# Side-chain replacements in a minibinder against a bacterial DUF327 domain-containing protein

Target, DUF327 domain-containing protein: MRISDRLSSRDVDKKGKQESLSRSDVAGSPFVRTLTRNRSEFENYEQELQVLKDELDKVGNELEREPTIANFRTFRDLIGRITKNVTSHAYRLQRVGGTTLNPRCFEIITVIDREADNLYRLIMTENKDRLAITNKILELKGLVVDLKI

Starting minibinder: SQLLRAVRQLRVDVVTLLSEDPRNRRLVRILKRIFRKYIRRIAKARSLRREIRIARKMKRRLIRAMNKYGQIIFAVSVFDYMNSLFAALESQ

Structure prediction before any mutation:
Amino acid sequence: MRISDRLSSRDVDKKGKQESLSRSDVAGSPFVRTLTRNRSEFENYEQELQVLKDELDKVGNELEREPTIANFRTFRDLIGRITKNVTSHAYRLQRVGGTTLNPRCFEIITVIDREADNLYRLIMTENKDRLAITNKILELKGLVVDLKI
Amino acid sequence: SQLLRAVRQLRVDVVTLLSEDPRNRRLVRILKRIFRKYIRRIAKARSLRREIRIARKMKRRLIRAMNKYGQIIFAVSVFDYMNSLFAALESQ
């Protein structure tokens, strides 16, 4: 360790003291309270996103079984909730200048919207192509599984 | 100054918490260097306005480094905390 590193450790942690006392001394600081709140919000976002993805899988299976307009609306509404959840979180991160968000996230959302419209057209066709419907549902589920921040 | 004391405490908080995971050693080294540079400049500033200007540059550098190393929650928290701090000091 160079002298500046030792002096920096001494400035920051003065004999390792600052670092070793850290939990009790930092527990009540305004920054630590901010960090703790944001960790909780991040965990809640991830948990909610996973619940919505699991629900989409179930609704997608029902849409495969019964390709009705009602089941499509339920499926599409879930996609909308998932993409809104992801984009709201992405905008929060963008505001802090953290543009390290995976740009593919927004690309995937665009594809999801397009393919959901294609699925609607397949369902509205009187002579339903059940294989094409099933394949499109599986494609959409896969895109949503790939959707992450 | 009030800002300088807050920034020194921020350094303690960030370094202490990130150092708990040895995988953060490289990031911690970078952040220590950023803090050292800007704390010296803040200490020399002759006005609160100058102090805040320097600290805004420090904020951007900290956030950039944290984002580069995948510490997104720390980056968001530095953004939230420091902007709140600046607003409080400017309203005095």

All structures and binding outcomes here are computer predictions, not measurements.

## p.Ile72Val/p.Tyr81Lys

This candidate ranked about level with the starting design. Both replacements lay in binder helix 4. Val72 grazed target Leu93 as isoleucine had, and Lys81 lay against target Pro30 and Phe31, suggesting that its aliphatic stem could substitute for the ring. Neither was kept.

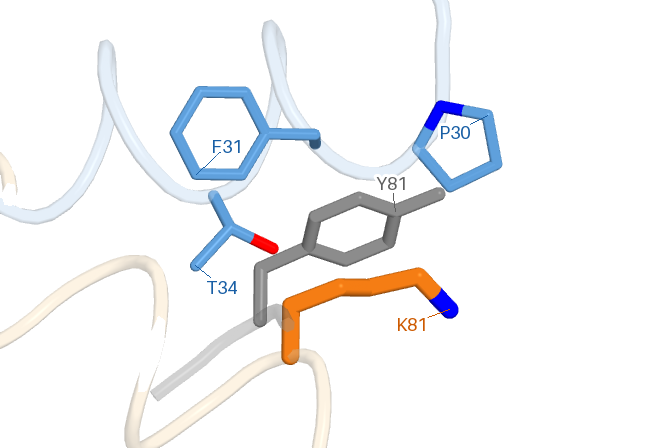
p.Tyr81Lys near target Pro30, Phe31 and Thr34, with the old side chain gray, the new one orange and target residues blue. The close-ups each come from a single predicted structure, whose polar contacts are dashed; the description keeps to bonds found in a majority of the models.

## p.Asp13Tyr/p.Ser77Asp

Predicted binding was weaker, and the pair was dropped. In binder helix 1, Tyr13 reached target Leu21 but lost aspartate's contact with Val26 and hydrogen bond to Ser29. Asp77, in helix 4, kept serine's contacts and added a salt bridge to target Arg39. The binder moved, however, and its Ile73 left target Asn38 and Arg39, losses that may have outweighed the new charge pair.

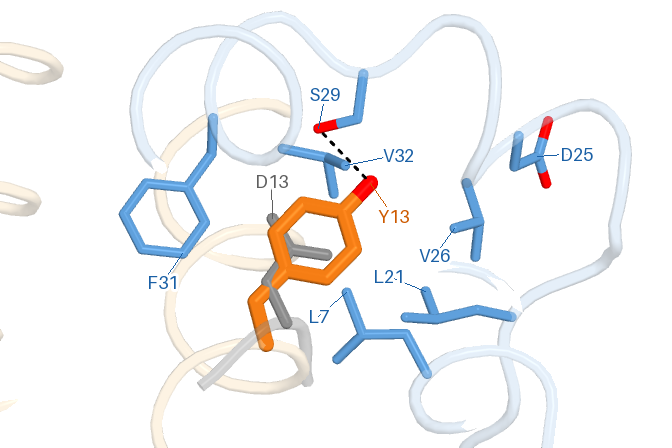
p.Asp13Tyr with target Leu21, Val26, Ser29, Phe31 and Val32.

## p.Gln9Ser/p.Ile72Phe

The ranking hardly moved, so the starting sequence remained the working design. Ser9, in binder helix 1, gave up glutamine's faint contact with target Val26. Although the binder repositioned, the larger Phe72 still only skimmed target Leu93.

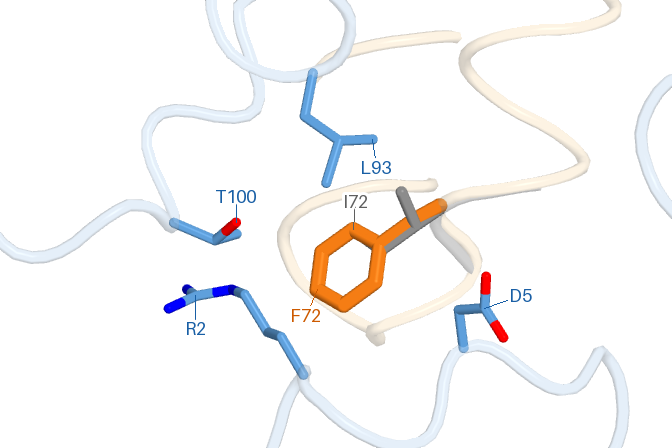
p.Ile72Phe near target Leu93 and Thr100, with the old binder overlaid on the new pose.

## p.Val78Ala/p.Tyr81Met

Predicted binding was essentially unchanged, and neither replacement was retained. In binder helix 4, Ala78 lost most of valine's contact with target Phe31, while the flexible, nonpolar Met81 still covered Pro30 and Phe31. Binder Ser77 gained target Thr34, perhaps offsetting the loss.

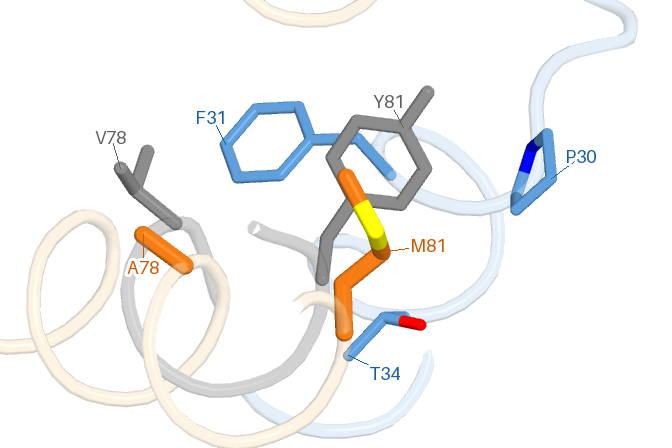
p.Val78Ala and p.Tyr81Met beside target Pro30, Phe31 and Thr34.

## p.Glu20Lys/p.Asn67Leu

This candidate ranked better and became the working design. Lys20, in binder helix 1, lacked even glutamate's slight contact with target Arg23. In helix 3, asparagine had brushed target Gly97 and Gly98, and Leu67 brushed Gly97 without Gly98. These marginal contacts did not explain the gain.

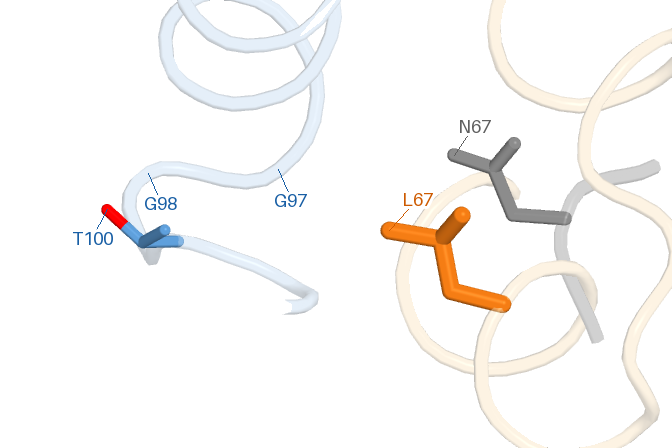
p.Asn67Leu near target Gly97, Gly98 and Thr100.

## p.Ile72Ser/p.Ile73Tyr

With these helix 4 replacements, the binder was predicted to bind more tightly, and both were carried forward. Position 72 exchanged target Leu93 for Phe42. Tyr73 kept isoleucine's contacts with target Asn38, Arg39 and Phe42 and extended to Leu35. A small residue beside a broad ring may have fitted this target helix more closely, although neither replacement was tested alone.

Binder Ser77 also gained target Thr34. The improvement came despite binder Phe74 leaving target Phe31, Phe79 leaving Arg95, and Asp80 losing a salt bridge to Arg92.

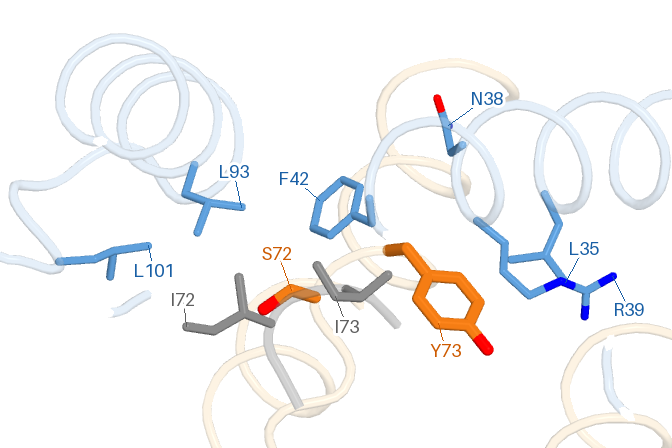
p.Ile72Ser and p.Ile73Tyr with target Leu35, Asn38, Arg39, Phe42 and Leu93.

## p.Lys20Leu/p.Tyr73Gln

The pair ranked worse than the working design and was set aside. Neither residue at binder position 20 touched the target consistently. Gln73 hydrogen-bonded to target Arg39 and stayed against Phe42 but lost Leu35 and Asn38, so the new bond probably did not repay the missing ring surface.

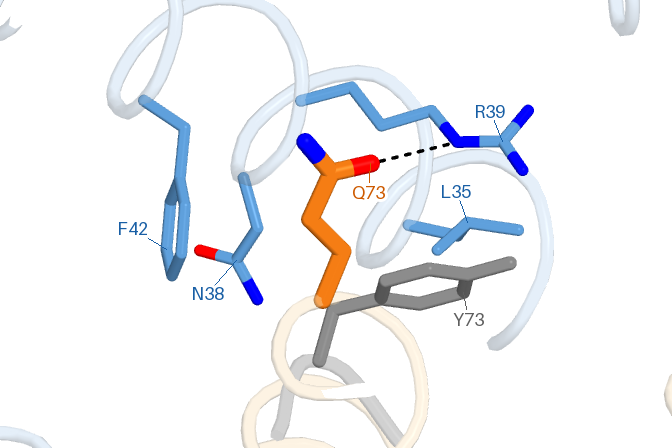
p.Tyr73Gln facing target Leu35, Asn38, Arg39 and Phe42.

## p.Ser72Ile/p.Val76Leu

Much weaker binding was predicted, and the candidate was discarded. Binder Ile72 turned from target Phe42 back to Leu93. One helical turn along, Leu76 met target Asn38 and Arg92 instead of valine's partners, Phe42 and Val96. The binder shifted and its Tyr73 lost target Leu35 and Asn38, as though the added bulk had pushed helix 4 out of position.

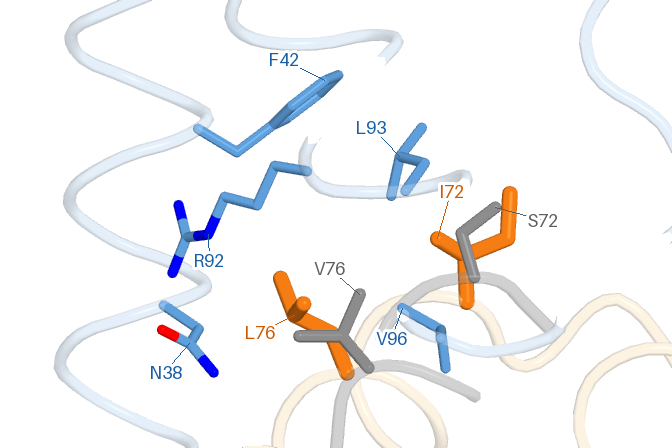
p.Ser72Ile and p.Val76Leu among target Asn38, Phe42, Arg92, Leu93 and Val96.

## p.Ser72Thr/p.Tyr81Asn

These replacements ranked far worse and were not adopted. Binder Thr72, only a methyl group larger than serine, left target Phe42 and scarcely reached Leu93. Asn81 kept target Phe31 but not Pro30. Binder Tyr73 again lost target Leu35 and Asn38, hinting that branching at position 72 disturbed its neighbour.

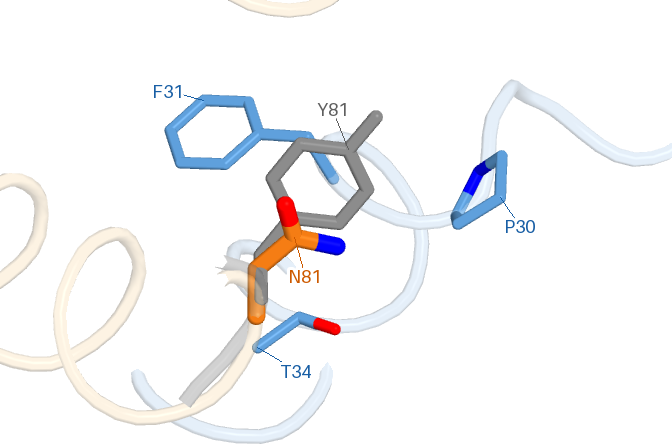
p.Tyr81Asn beside target Pro30, Phe31 and Thr34.

## p.Phe79Asn/p.Asp80Gly

Predicted binding weakened sharply, leaving the working design in place. In binder helix 4, Asn79 still met target Val96, but with a smaller, polar side chain. Gly80 lost aspartate's hydrogen bond to target Asn38, and glycine also tends to destabilize helices. Either replacement could have contributed as the binder moved and its Tyr73 separated from target Asn38.

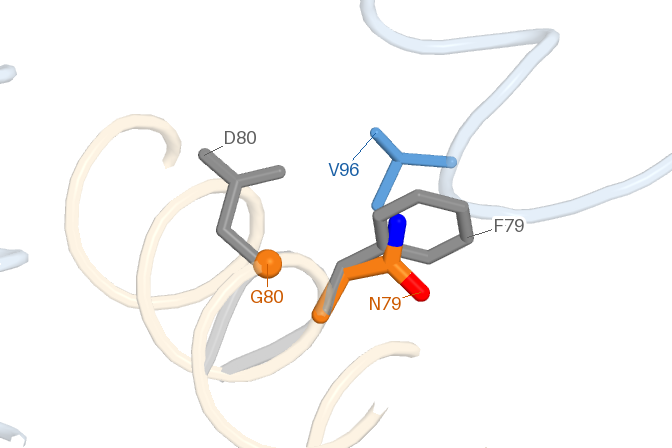
p.Phe79Asn and p.Asp80Gly near target Val96, with the old binder overlaid on the new pose.

## p.Leu67Val/p.Tyr73Ile

The candidate ranked far worse and was abandoned. Binder Val67 lost leucine's light contacts with target Gly97 and Leu101, and Ile73 fell short of target Leu35. Binder Ser72 and Ser77 lost target Phe42 and Thr34, respectively, suggesting that their placement depended partly on the tyrosine.

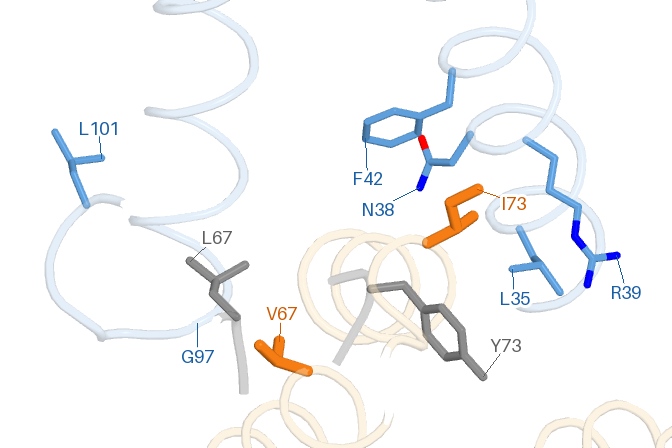
p.Leu67Val and p.Tyr73Ile with target Leu35, Asn38, Arg39, Phe42, Gly97 and Leu101.

## p.Ser77Asn/p.Tyr81Phe

This pair was predicted to bind much more weakly and was not kept. Binder Asn77 preserved serine's contacts, including the hydrogen bond to target Asn38, and pressed more closely against that residue. Phe81 still covered target Pro30 and Phe31. Binder Tyr73 gained a hydrogen bond to the backbone of target Leu35, but Ser72 lost target Phe42. Crowding at position 77 was possible, although the contacts did not account for so large a decline.

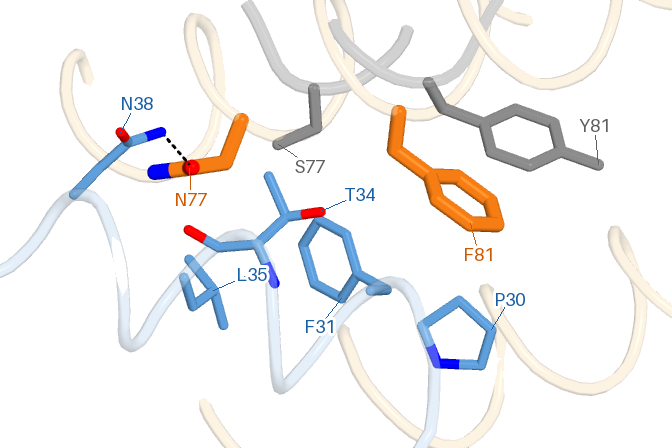
p.Ser77Asn and p.Tyr81Phe with target Pro30, Phe31, Thr34, Leu35 and Asn38.

## p.Leu67Met/p.Tyr81Thr

No clear change in ranking followed, and the working design stood. Binder Met67 settled against target Leu93 and Val96, whereas leucine had only skirted Gly97 and Leu101. Thr81 kept target Phe31 but lost Pro30. Either the effects cancelled or neither mattered much.

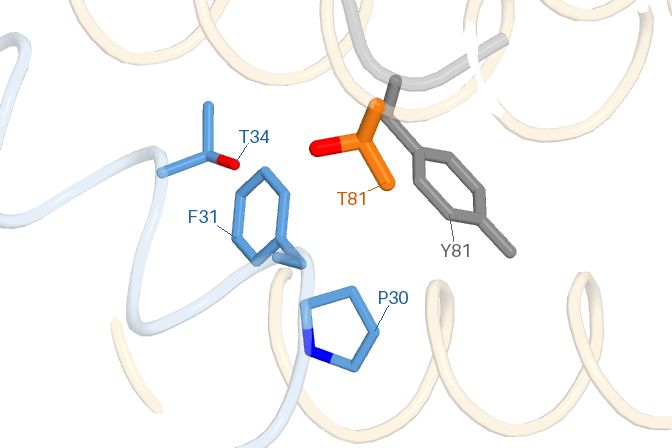
p.Tyr81Thr beside target Pro30, Phe31 and Thr34.

## p.Tyr73Leu/p.Ser77His

The ranking was far worse, and both replacements were dropped. The complex could not be modelled reliably, so no new contacts could be assigned. Binder Tyr73 and Ser77 had both met target Leu35 and Asn38, and removing one ring while introducing another a turn away may have spoiled that fit.

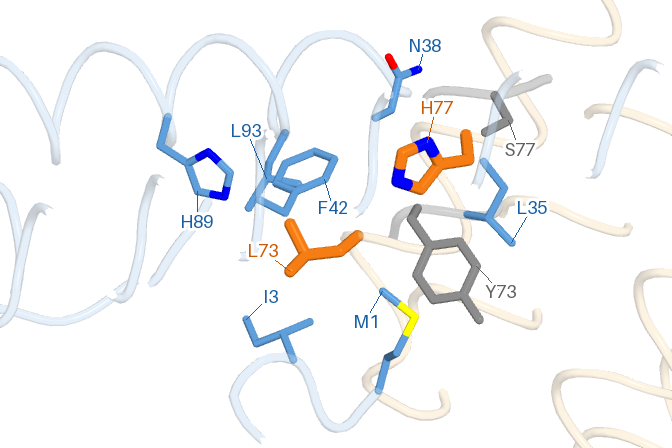
p.Tyr73Leu and p.Ser77His in an uncertain pose, with target Leu35, Asn38, Phe42 and Leu93.

## p.Ser72Met/p.Val76Ser

The binder was predicted to bind far more weakly, and the pair was rejected. Its Met72 faced target Leu93 rather than Phe42. Polar Ser76 lost target Phe42 and only grazed Asn38, Arg92, Leu93 and Val96, probably leaving valine's nonpolar site underfilled. The binder was displaced, and its Tyr73 lost target Asn38.

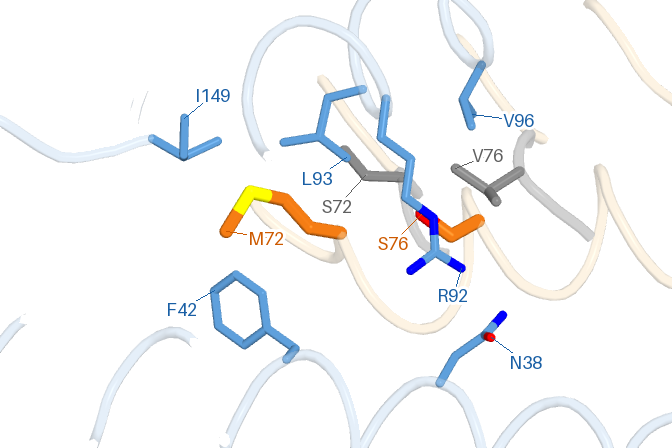
p.Ser72Met and p.Val76Ser among target Asn38, Phe42, Arg92, Leu93 and Val96.

## p.Tyr73Met/p.Phe79Arg

This candidate ranked far worse and was not taken forward. Binder Met73 reached the same target residues as tyrosine, and Arg79 still met target Val96, but the binder moved and its Ser77 lost target Thr34. Flexible chains may have held these sites less well than rigid rings, or the positive charge may have been unfavorable near target Arg92 and Arg95.

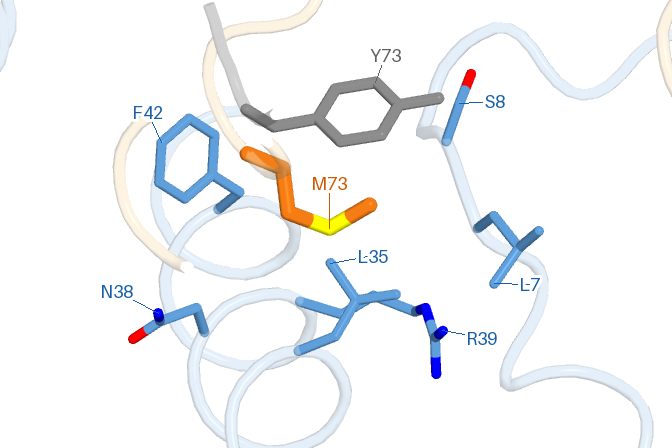
p.Tyr73Met facing target Leu35, Asn38, Arg39 and Phe42.

## Final design and target preferences

The best design carried p.Glu20Lys/p.Asn67Leu/p.Ile72Ser/p.Ile73Tyr. It ranked far better than the starting design, and its interface was modelled with confidence.

Final minibinder: SQLLRAVRQLRVDVVTLLSKDPRNRRLVRILKRIFRKYIRRIAKARSLRREIRIARKMKRRLIRAMLKYGQSYFAVSVFDYMNSLFAALESQ

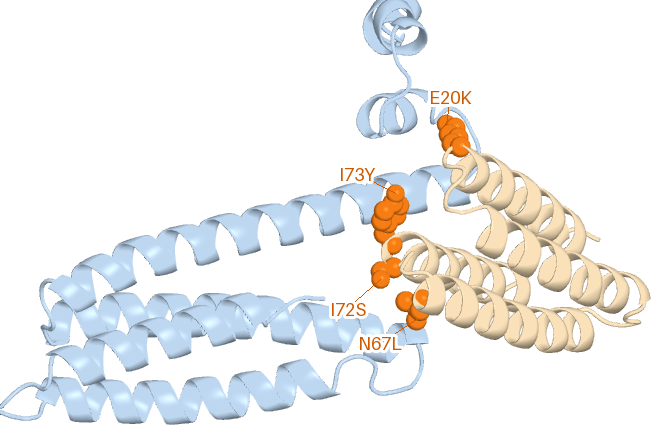
The final complex, with the target pale blue, the binder pale orange and side chains that differ from the start as orange spheres.

The predictions favored an interface carried by binder helix 4, with tyrosine at position 73 spanning target Leu35, Asn38, Arg39 and Phe42. Around it they favored compact side chains: Ser72 against target Phe42, nonpolar Val76 between Phe42 and Val96, and Ser77 hydrogen-bonded to Asn38. Binder Asp80 also bonded to target Asn38, while Phe74 covered target Leu35, and Ile63 and Phe79 met target Val96.

Target Phe31 was surrounded by binder Leu10, Val14, Val78 and Tyr81, along with Asp13, which hydrogen-bonded to target Ser29. Binder position 81 appeared permissive, since candidates with lysine, methionine or threonine there held their rank. Lys20 and Leu67 were favored together, without a clear structural reason.

Because replacements came in pairs, individual effects remained inferences. With that limit, the predictions argued against replacing binder Tyr73, enlarging Ser72 beside it, enlarging Ser77, changing the size of Val76, or putting polar residues at position 79. An added hydrogen bond or salt bridge did not rescue candidates that lost close packing along the target helix from Leu35 to Phe42.